Client: The target is a DUF600 family protein from Gammaproteobacteria. Its site combines a helical surface with a neighbouring strand and loops, and the binder is a nanobody.

Target sequence: MRTDQEIYNDIGSVLLSIAPENASKVIMRAELSPENDHCKCEFDYINADTGNTDWFSAGAQANGDLFDFLVELRNYFLDNFKSKEKPFWHGCEVTVDVEALKINIEFKYEN

Starting binder: EVQLVESGGGLVQPGGSLTLSCAASGFLFDNSIRAWYRQAPGKKRELVAGIYGSGYTRYMDSVKGRFTISRDNAKNSVYLQMNSLRAEDTAVYYCAAIQDLIDNEGYWGQGTLVTVSS

Predicted structure:
């Protein structure tokens, strides 16, 4: 079983590989079904020249890979989340800062 | 703690070649994201080339066909082969890695100077 850091590296790698050429930042907003049988992913980027945010789409391979990695990540949380305080997450927002080479993830829980 | 050390910079004539090396000390996963950036005086730091967890590579347009990024995970190292060098390639070159989700920060080397001049 892989660590969460290894899974994040793969998610970041896909986002960087599909990023528009002029992106300073890439944002993925994902919702993962409770049954792990589909994922809804939306993508935005920040244009390095203008500072404007615009959307983009990923191809079928990238969407499939991200789906598989998000399922793996949620399973990691289920296996390693021992606190009874938090339900498992249903979605996330992943941000990759291309200029600073940073990854951040915000999980969405019950609501 | 991860430290990145670049080597291989120097003075070279236009049309020449250099190989930059980046050795990491400390632990990096085999699928860590690795990249080369450069910064010329008075300019913003820019991504030159990236090599990602899947092995996918990306290059800035001005270096495509001239530069090649590669990695050797057994040596914890990445390389940038620079061919057909031009004056505008003169810059300090930095290697970078990302691995730490909790910290959200990339790791950066101290840089190696490449000067392309007659």
């Amino acid at each position: 079983m892989r660590t969460d850091q290894e899974i994040y590296n793969d998610i970041g790698s896909v986002l960087l590989s599909i990023a528009p050429e002029n992106a300073s930042k890439v944002i993925m907003r994902a919702e993962l079904s409770p049954e792990n049988d589909h994922c809804k992913c939306e993508f935005d980027y920040i244009n390095a020249d203008t500072g404007n945010t615009d959307w983009f789409s990923a191809g079928a391979q990238a969407n499939g890979d991200l789906f598989d990695f998000l399922v793996e990540l949620r399973n990691y949380f289920l296996d390693n989340f021992k606190s009874k305080e938090k339900p498992f997450w249903h979605g996330c927002e992943v941000t990759v800062d291309v200029e600073a080479l940073k990854i951040n993830i915000e999980f969405k829980y019950e609501n | 703690e991860v430290q990145l050390v670049e080597s291989g910079g120097g003075l070279v004539q236009p049309g020449g070649s250099l190989t930059l090396s980046c050795a990491a000390s400390g632990f990096l996963f085999d699928n860590s994201i690795r990249a080369w950036y450069r910064q010329a005086p008075g300019k913003k730091r820019e991504l030159v080339a990236g090599i990602y967890g899947s092995g996918y590579t990306r290059y800035m347009d001005s270096v495509k066909g001239r530069f090649t990024i590669s990695r050797d995970n057994a040596k914890n190292s990445v390389y940038l082969q620079m061919n057909s060098l031009r004056a505008e390639d003169t810059a300090v070159y930095y290697c970078a890695a990302i691995q730490d989700l909790i910290d959200n920060e990339g790791y950066w080397g101290q840089g190696t100077l490449v000067t392309v001049s007659s």

Consultant: Every structure and outcome here is computed, and none is backed by measurement. Numbering runs sequentially along each chain, without an antibody scheme. Substitutions are always in the binder, and each mutant is built on and compared with the running best, initially the starting design.

Client: Phe29 in CDR1 rests on target Gln5 and Glu6, and Leu101 in CDR3 on target Tyr8. With Phe29 to Tyr and Leu101 to Gln, would the binder hold on more firmly?

Consultant: No, far less firmly, the prediction says. No reliable bound arrangement emerges, so there are no new contacts to inspect. Making two hydrophobic contact residues more polar may be the cost, but either could be responsible.

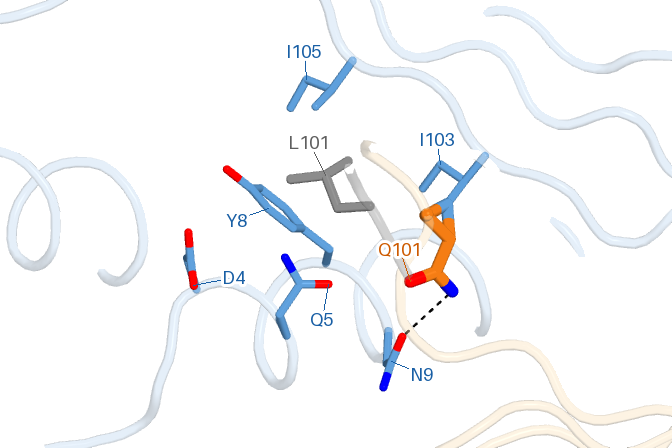
Leu101 to Gln near target Gln5, Tyr8 and Ile103, with the old side chain gray, the new one orange and target residues blue. These views use one predicted model apiece and draw its polar contacts as dashes; the text follows the consensus of the predictions, so the two can differ.

Client: Can Phe29 to Val with Gln99 to Glu be regarded as beneficial? Phe29 lies against target Gln5 and Glu6, while Gln99 in CDR3 only grazes target Gln5 and Asn9.

Consultant: No, the pair is predicted to be very detrimental. Glu99 hydrogen-bonds through its backbone to target Gln5 and Asn9, but Val29 hardly reaches the helix. Valine may be too small, or the added negative charge may suit this acidic region poorly.

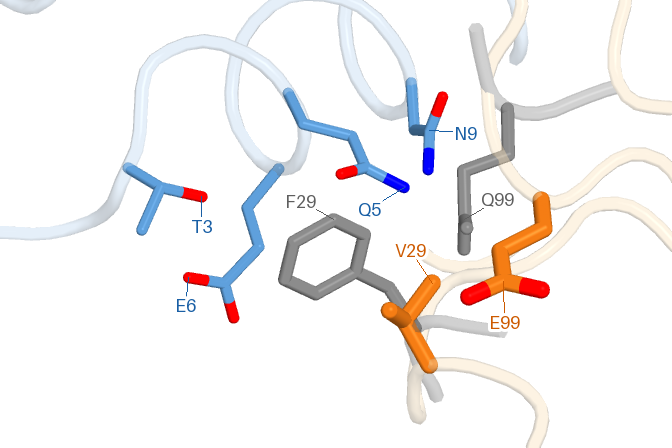
Phe29 to Val and Gln99 to Glu beside target Gln5, Glu6 and Asn9.

Client: In CDR3, Ala97 brushes target Leu101, and binder Asn104 hydrogen-bonds to the target's own Asn104. Is binding lower or higher after Ala97 to Phe and Asn104 to Leu?

Consultant: Lower, as modelled. Phe97 gains no real contact despite its size, and Leu104 only skims the target strand. Leucine's side chain cannot keep the hydrogen bond, though that loss need not be the cause.

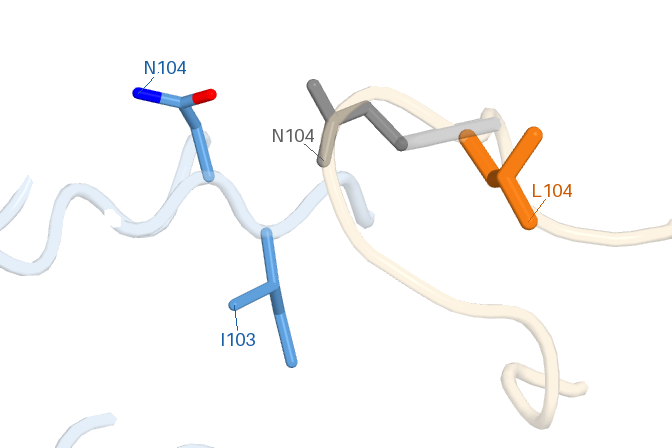
Binder Asn104 to Leu beside target Ile103 and Asn104.

Client: In CDR2, Tyr52 covers target Ser13, Leu16 and Ser17, and Tyr56 also meets that Ser17. Should I worry about Tyr52 to Asn with Tyr56 to Glu, or welcome them?

Consultant: Binding is predicted to worsen sharply, with no dependable placement of the binder. Replacing both rings with smaller polar groups probably removes too much packing against the helix.

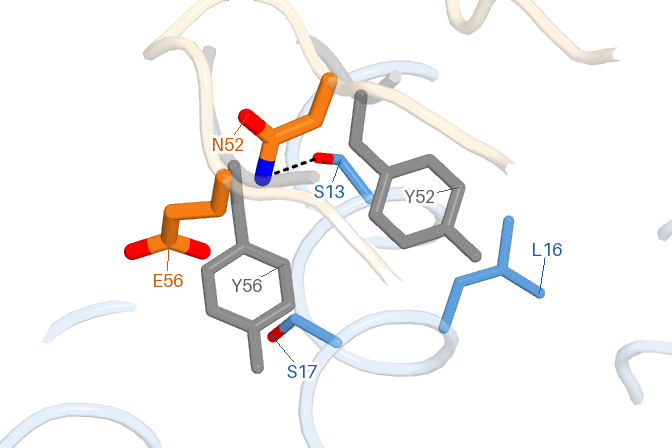
Tyr52 to Asn and Tyr56 to Glu near target Ser13, Leu16 and Ser17.

Client: True or false: Tyr52 to Phe, on that same helical patch, with Asn104 to Gly, removing the partner of target Asn104, would boost affinity.

Consultant: False; predicted affinity stays level. Phe52 keeps target Ser13 and Leu16 and reaches target Leu101, while Gly104 scarcely meets target Lys102. Both the tyrosine hydroxyl and the asparagine's hydrogen bond look dispensable, unless their effects cancel. Neither substitution is kept here.

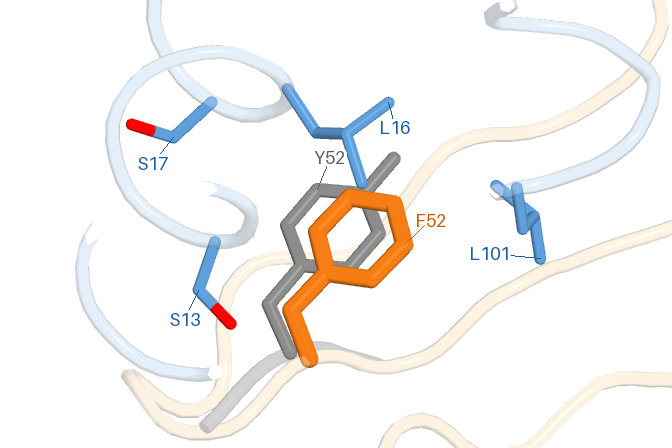
Tyr52 to Phe among target Ser13, Leu16, Ser17 and Leu101.

Client: Asn31 in CDR1 hydrogen-bonds to target Asn9, Asp10 and the Glu6 backbone. With Asn31 to Lys, plus Tyr52 to Trp over target Ser13 and Leu16, would the hold be firmer?

Consultant: No, it is expected to be much weaker, and no convincing complex forms. Lysine may disrupt the short polar links, or tryptophan may crowd the helix.

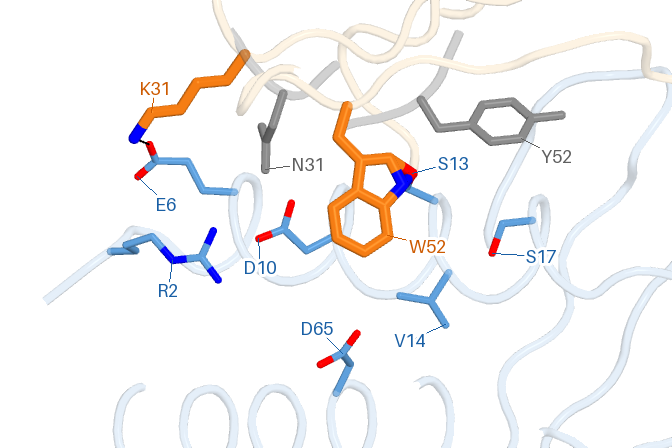
Tyr52 to Trp and Asn31 to Lys near target Glu6, Asp10, Ser13 and Ser17.

Client: Ile102 in CDR3 has no consistent contact with the target. Can Ile102 to Arg be considered beneficial for engagement?

Consultant: Yes, it is predicted to be beneficial, and this mutant becomes the running best. Arg102 forms a salt bridge with target Asp4 and lies against target Tyr8 and Ile103. Arginine plausibly suits this spot because its long stem packs while its charged tip reaches the acid. Nearby, binder Gln99 and Asp100 gain hydrogen bonds to the helix.

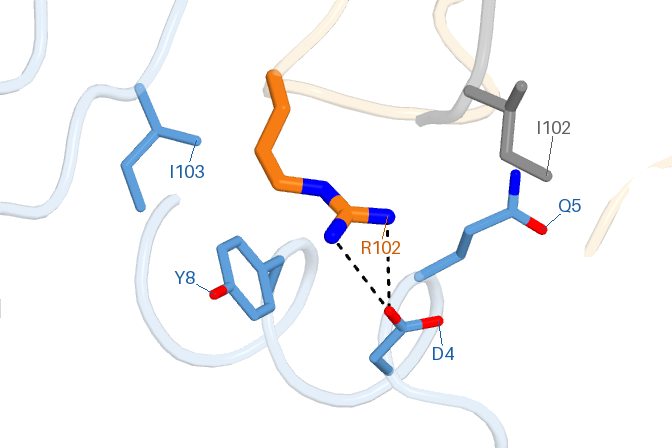
Ile102 to Arg near target Asp4, Tyr8 and Ile103, with the old binder laid onto the new pose.

Client: Is binding lower or higher after Tyr56 to Arg and Arg102 to Tyr? Tyr56 leans on target Ser17, and Arg102 pairs with target Asp4.

Consultant: Lower, by prediction. Arg56 still meets target Ser17, and Tyr102 contacts target Tyr8, Ile103 and Ile105, but the salt bridge is gone. That loss is the likelier cause, although this pair alone cannot establish it.

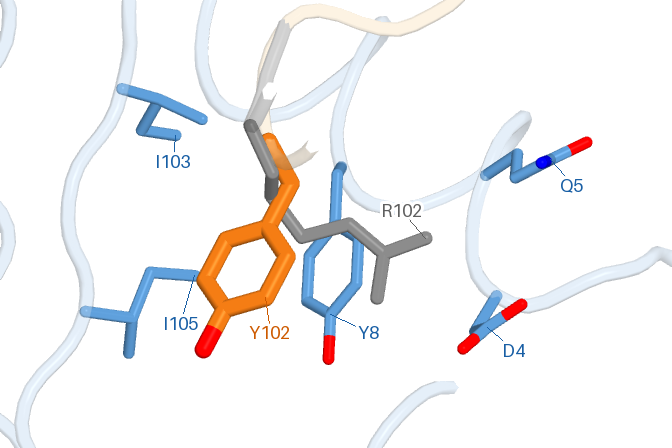
Arg102 to Tyr beside target Asp4, Tyr8, Ile103 and Ile105.

Client: The Gln99 backbone bonds to target Asn9, and Arg102 has its bridge to target Asp4. Is Gln99 to Glu with Arg102 to Pro cause for worry or hope?

Consultant: Worry: computed binding is far worse, and the binder finds no credible position. Proline removes the positive charge and restricts the backbone, which may distort CDR3, while glutamate adds negative charge near an acidic helix.

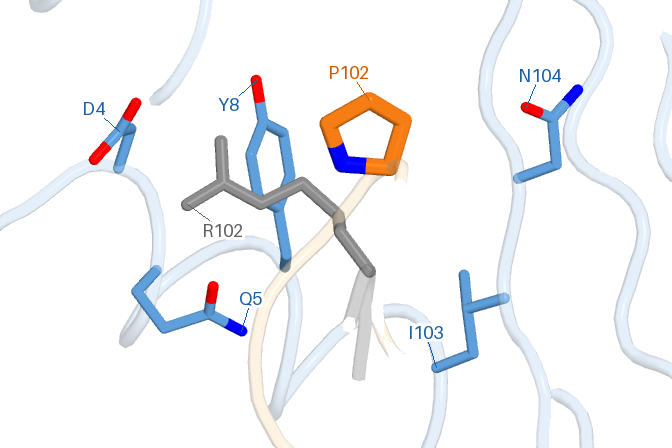
Arg102 to Pro near target Asp4, Tyr8 and Ile103.

Client: Ile33 in CDR1 now only brushes target Ser13, Leu16 and Leu101, while Tyr52 sits on target Ser13, Leu16 and Ser17. True or false: Ile33 to Thr with Tyr52 to Asn would boost affinity.

Consultant: False; predicted affinity falls steeply, leaving no trustworthy complex. Both mutants containing Asn52 fare badly, suggesting that the ring matters, though each carries another substitution.

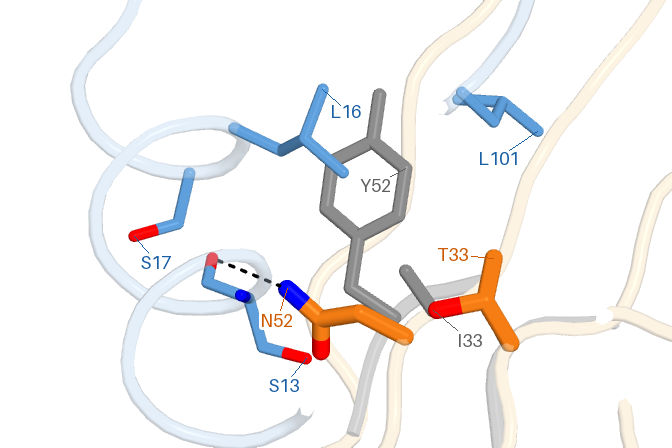
Tyr52 to Asn and Ile33 to Thr near target Ser13, Leu16 and Leu101.

Client: With Ile33 to Arg alone, replacing those same light contacts, would the binder hold more firmly?

Consultant: No, far less firmly in the prediction, which yields no settled arrangement. A long, charged side chain probably cannot fit beside target Leu16 and Leu101. Light contact does not mean that a position is free to change.

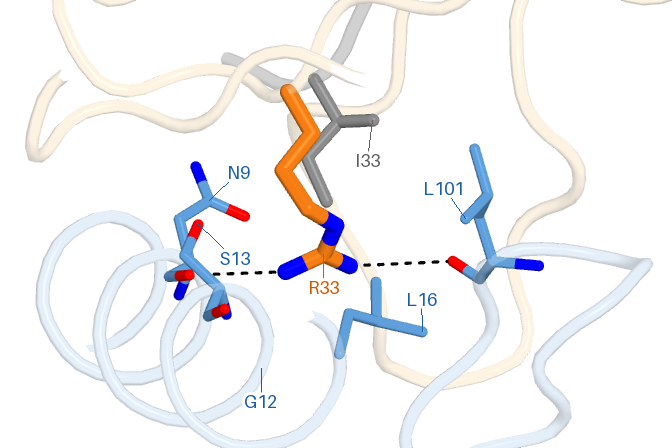
Ile33 to Arg among target Gly12, Ser13, Leu16 and Leu101.

Client: Binder Leu101 now contacts target Asn9, Gly12, Leu101 and Ile103, pairing backbones with the last. Tyr52 still covers target Ser13, Leu16 and Ser17. Are Tyr52 to Phe and Leu101 to Met beneficial together?

Consultant: Yes, predicted binding improves, and both enter the running best. Met101 keeps those contacts, adds target Lys102 and makes a backbone hydrogen bond to target Asn9. Phe52 trades target Ser17 for target Leu101. Flexible methionine may fit better between helix and strand, but neither substitution is tested alone.

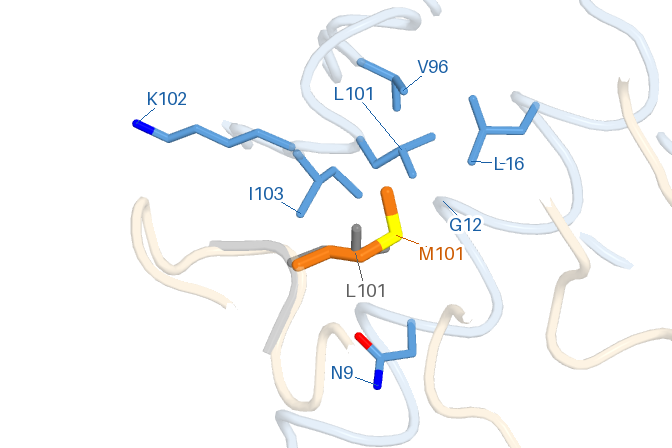
Binder Leu101 to Met among target Asn9, Gly12, Leu101, Lys102 and Ile103.

Client: Tyr56 rests against target Ser17. Is binding lower or higher after Tyr56 to Phe?

Consultant: Neither; it is modelled as essentially the same, so tyrosine stays. Phe56 keeps that contact, suggesting that the hydroxyl contributes little here.

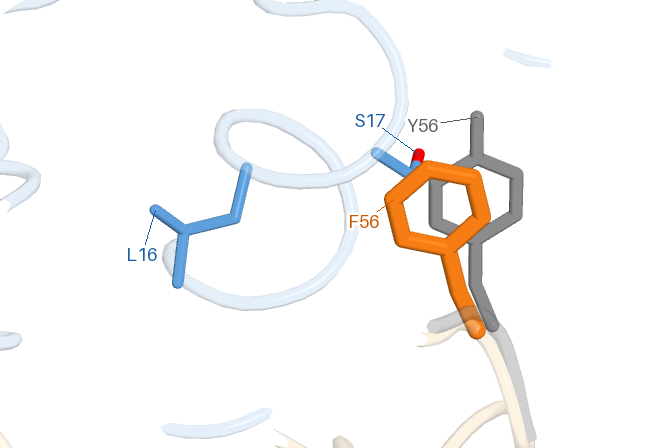
Tyr56 to Phe beside target Leu16 and Ser17.

Client: Asp100 hydrogen-bonds to target Gln5, and Met101 lies between the target's helix and strand. Should Asp100 to Gln with Met101 to Phe worry me or encourage me?

Consultant: Binding is predicted to worsen greatly. The binder shifts, Gln100 hardly meets target Gln5, and Phe101 sits against target Tyr8 and Ile103 without the backbone pairing to the strand. The rigid ring may not fit where methionine does, though losing aspartate could also matter.

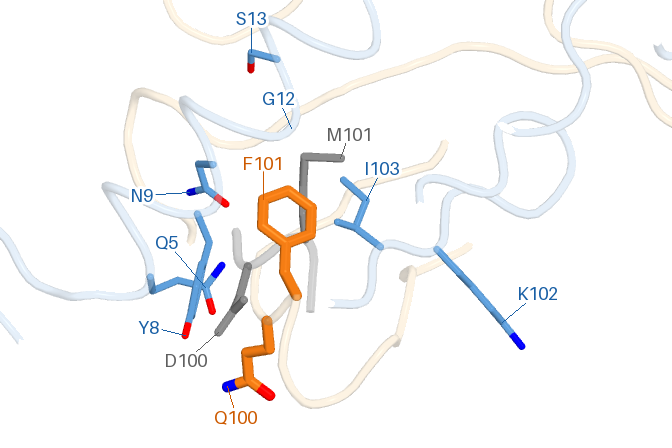
Met101 to Phe and Asp100 to Gln near target Gln5, Tyr8, Asn9 and Ile103.

Client: Asn31 bonds to target Asp10 and the Glu6 backbone, and Met101 spans from target Asn9 to Lys102. True or false: Asn31 to His with Met101 to Leu would raise affinity.

Consultant: False; computed affinity goes down. His31 keeps target Asp10 but loses the Glu6 bond, and binder Leu101 keeps the backbone pairing but loses target Lys102. This fits a preference for methionine, although histidine may share the blame.

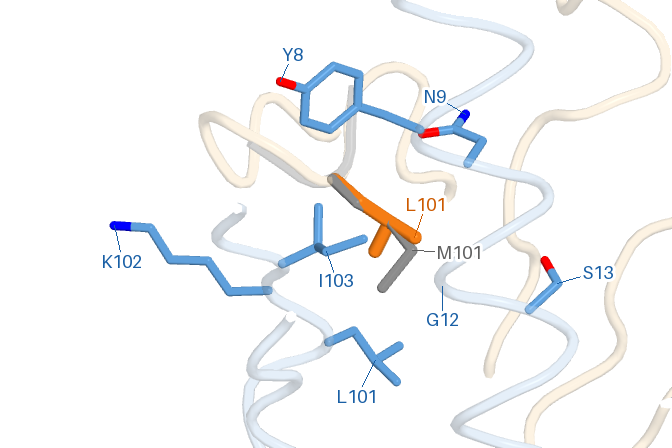
Met101 to Leu among target Asn9, Gly12, Lys102 and Ile103.

Client: Tyr56 touches target Ser17, and binder Asn104 now hydrogen-bonds to target Lys102. Would Tyr56 to Asn with Asn104 to Glu give a firmer hold?

Consultant: No, the predicted hold is about as firm as before, and neither is kept. Asn56 hydrogen-bonds to target Ser17, and Glu104 forms a salt bridge with target Lys102. These links may merely repay the cost of shedding water.

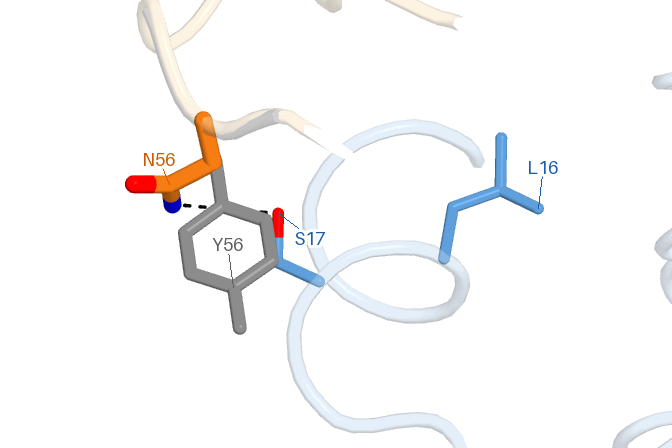
Tyr56 to Asn beside target Leu16 and Ser17.

Client: Neither Ser54 in CDR2 nor Ala97 has a stable target contact now. Can Ser54 to Ala with Ala97 to Ile be regarded as beneficial?

Consultant: Yes, the prediction improves, and this becomes the running best. Ala54 only grazes target Asp10 and Ile97 makes no lasting contact, so their own contacts do not explain it. Elsewhere, binder Asn31 gains bonds to target Gln5 and Asn9, and binder Tyr37 meets target Leu101, perhaps through subtle repositioning.

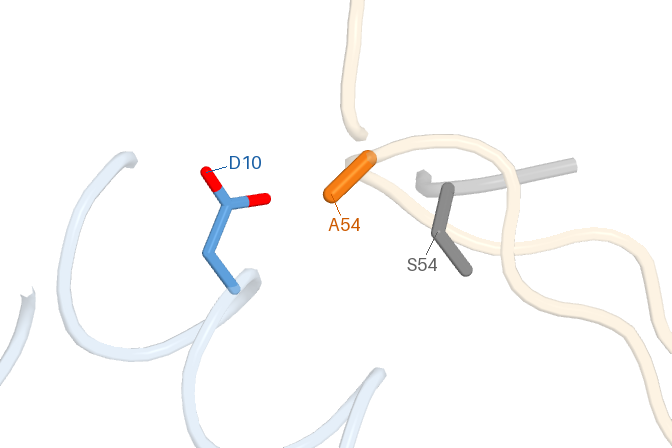
Ser54 to Ala near target Asp10.

Client: Tyr56 now lies across target Ser13, Val14 and Ser17 and hydrogen-bonds to target Asp65. Is binding lower or higher after Tyr56 to Arg?

Consultant: Neither, as predicted, and tyrosine remains. Arg56 covers the same residues and forms a salt bridge with target Asp65, apparently an even exchange. This also points to position 102 as the cause of the earlier decline with Arg56 and Tyr102.

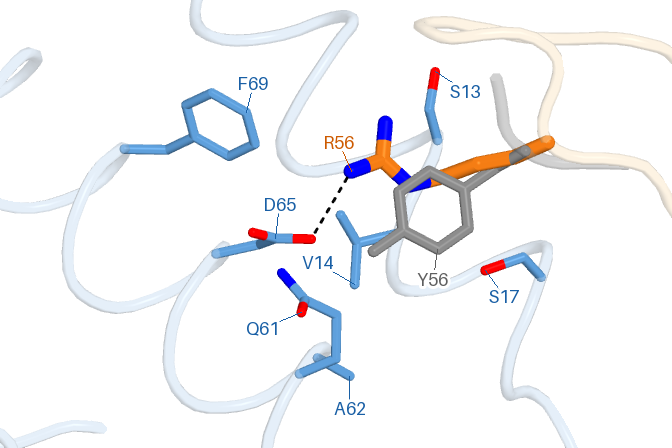
Tyr56 to Arg near target Ser13, Val14, Ser17 and Asp65.

Client: Arg102 lies against target Tyr8 and pairs with target Asp4. Should I worry about Arg102 to Phe, or welcome it?

Consultant: Binding is predicted to worsen, so arginine stays. Phe102 contacts target Tyr8 and Ile103 but offers target Asp4 no partner. As with tyrosine, aromatic packing seems unable to replace the charge pair.

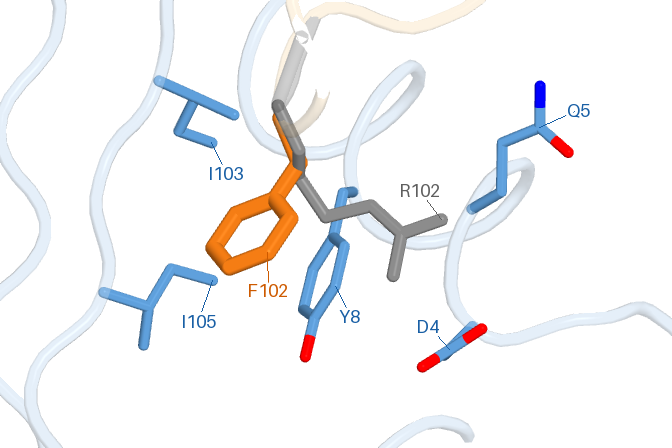
Arg102 to Phe beside target Asp4, Tyr8 and Ile103.

Client: Which design comes out best overall?

Consultant: The one combining Tyr52 to Phe, Ser54 to Ala, Ala97 to Ile, Leu101 to Met and Ile102 to Arg. It is predicted to bind far better than the start, with a confidently modelled interface.

Final binder: EVQLVESGGGLVQPGGSLTLSCAASGFLFDNSIRAWYRQAPGKKRELVAGIFGAGYTRYMDSVKGRFTISRDNAKNSVYLQMNSLRAEDTAVYYCAIIQDMRDNEGYWGQGTLVTVSS

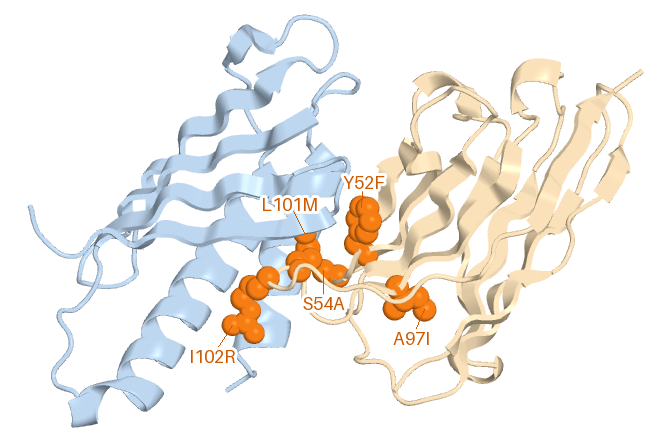
The whole final complex, with the target pale blue, the binder pale orange and side chains that differ from the start as orange spheres.

Client: What does this target want from a binder?

Consultant: In CDR3, the predictions favor arginine at 102 to pair with target Asp4, the best-isolated gain. They also favor a flexible hydrophobic residue at 101, probably methionine, fitting between helix and strand while its backbone pairs with target Ile103.

Along the helix, they favor binder Asn31 for hydrogen bonds around target Glu6 and Asp10, isoleucine at 33 beside target Leu101, and phenylalanine or tyrosine at 52 over target Ser13 and Leu16. Binder Phe29 covers target Gln5, and binder Arg58, never varied, bonds to the backbone of target Leu16, Ala19 and Pro20. Binder Ala54 and Ile97 help as a pair for unclear reasons, while positions 56 and 104 accept several side chains without gaining from new salt bridges.

The predictions argue against arginine at binder position 33 and against removing the charge at 102. On the weaker evidence of paired substitutions, they also disfavor replacing Phe29 or Asn31, a small polar residue at 52, glutamate at 99, and a polar or aromatic side chain at 101.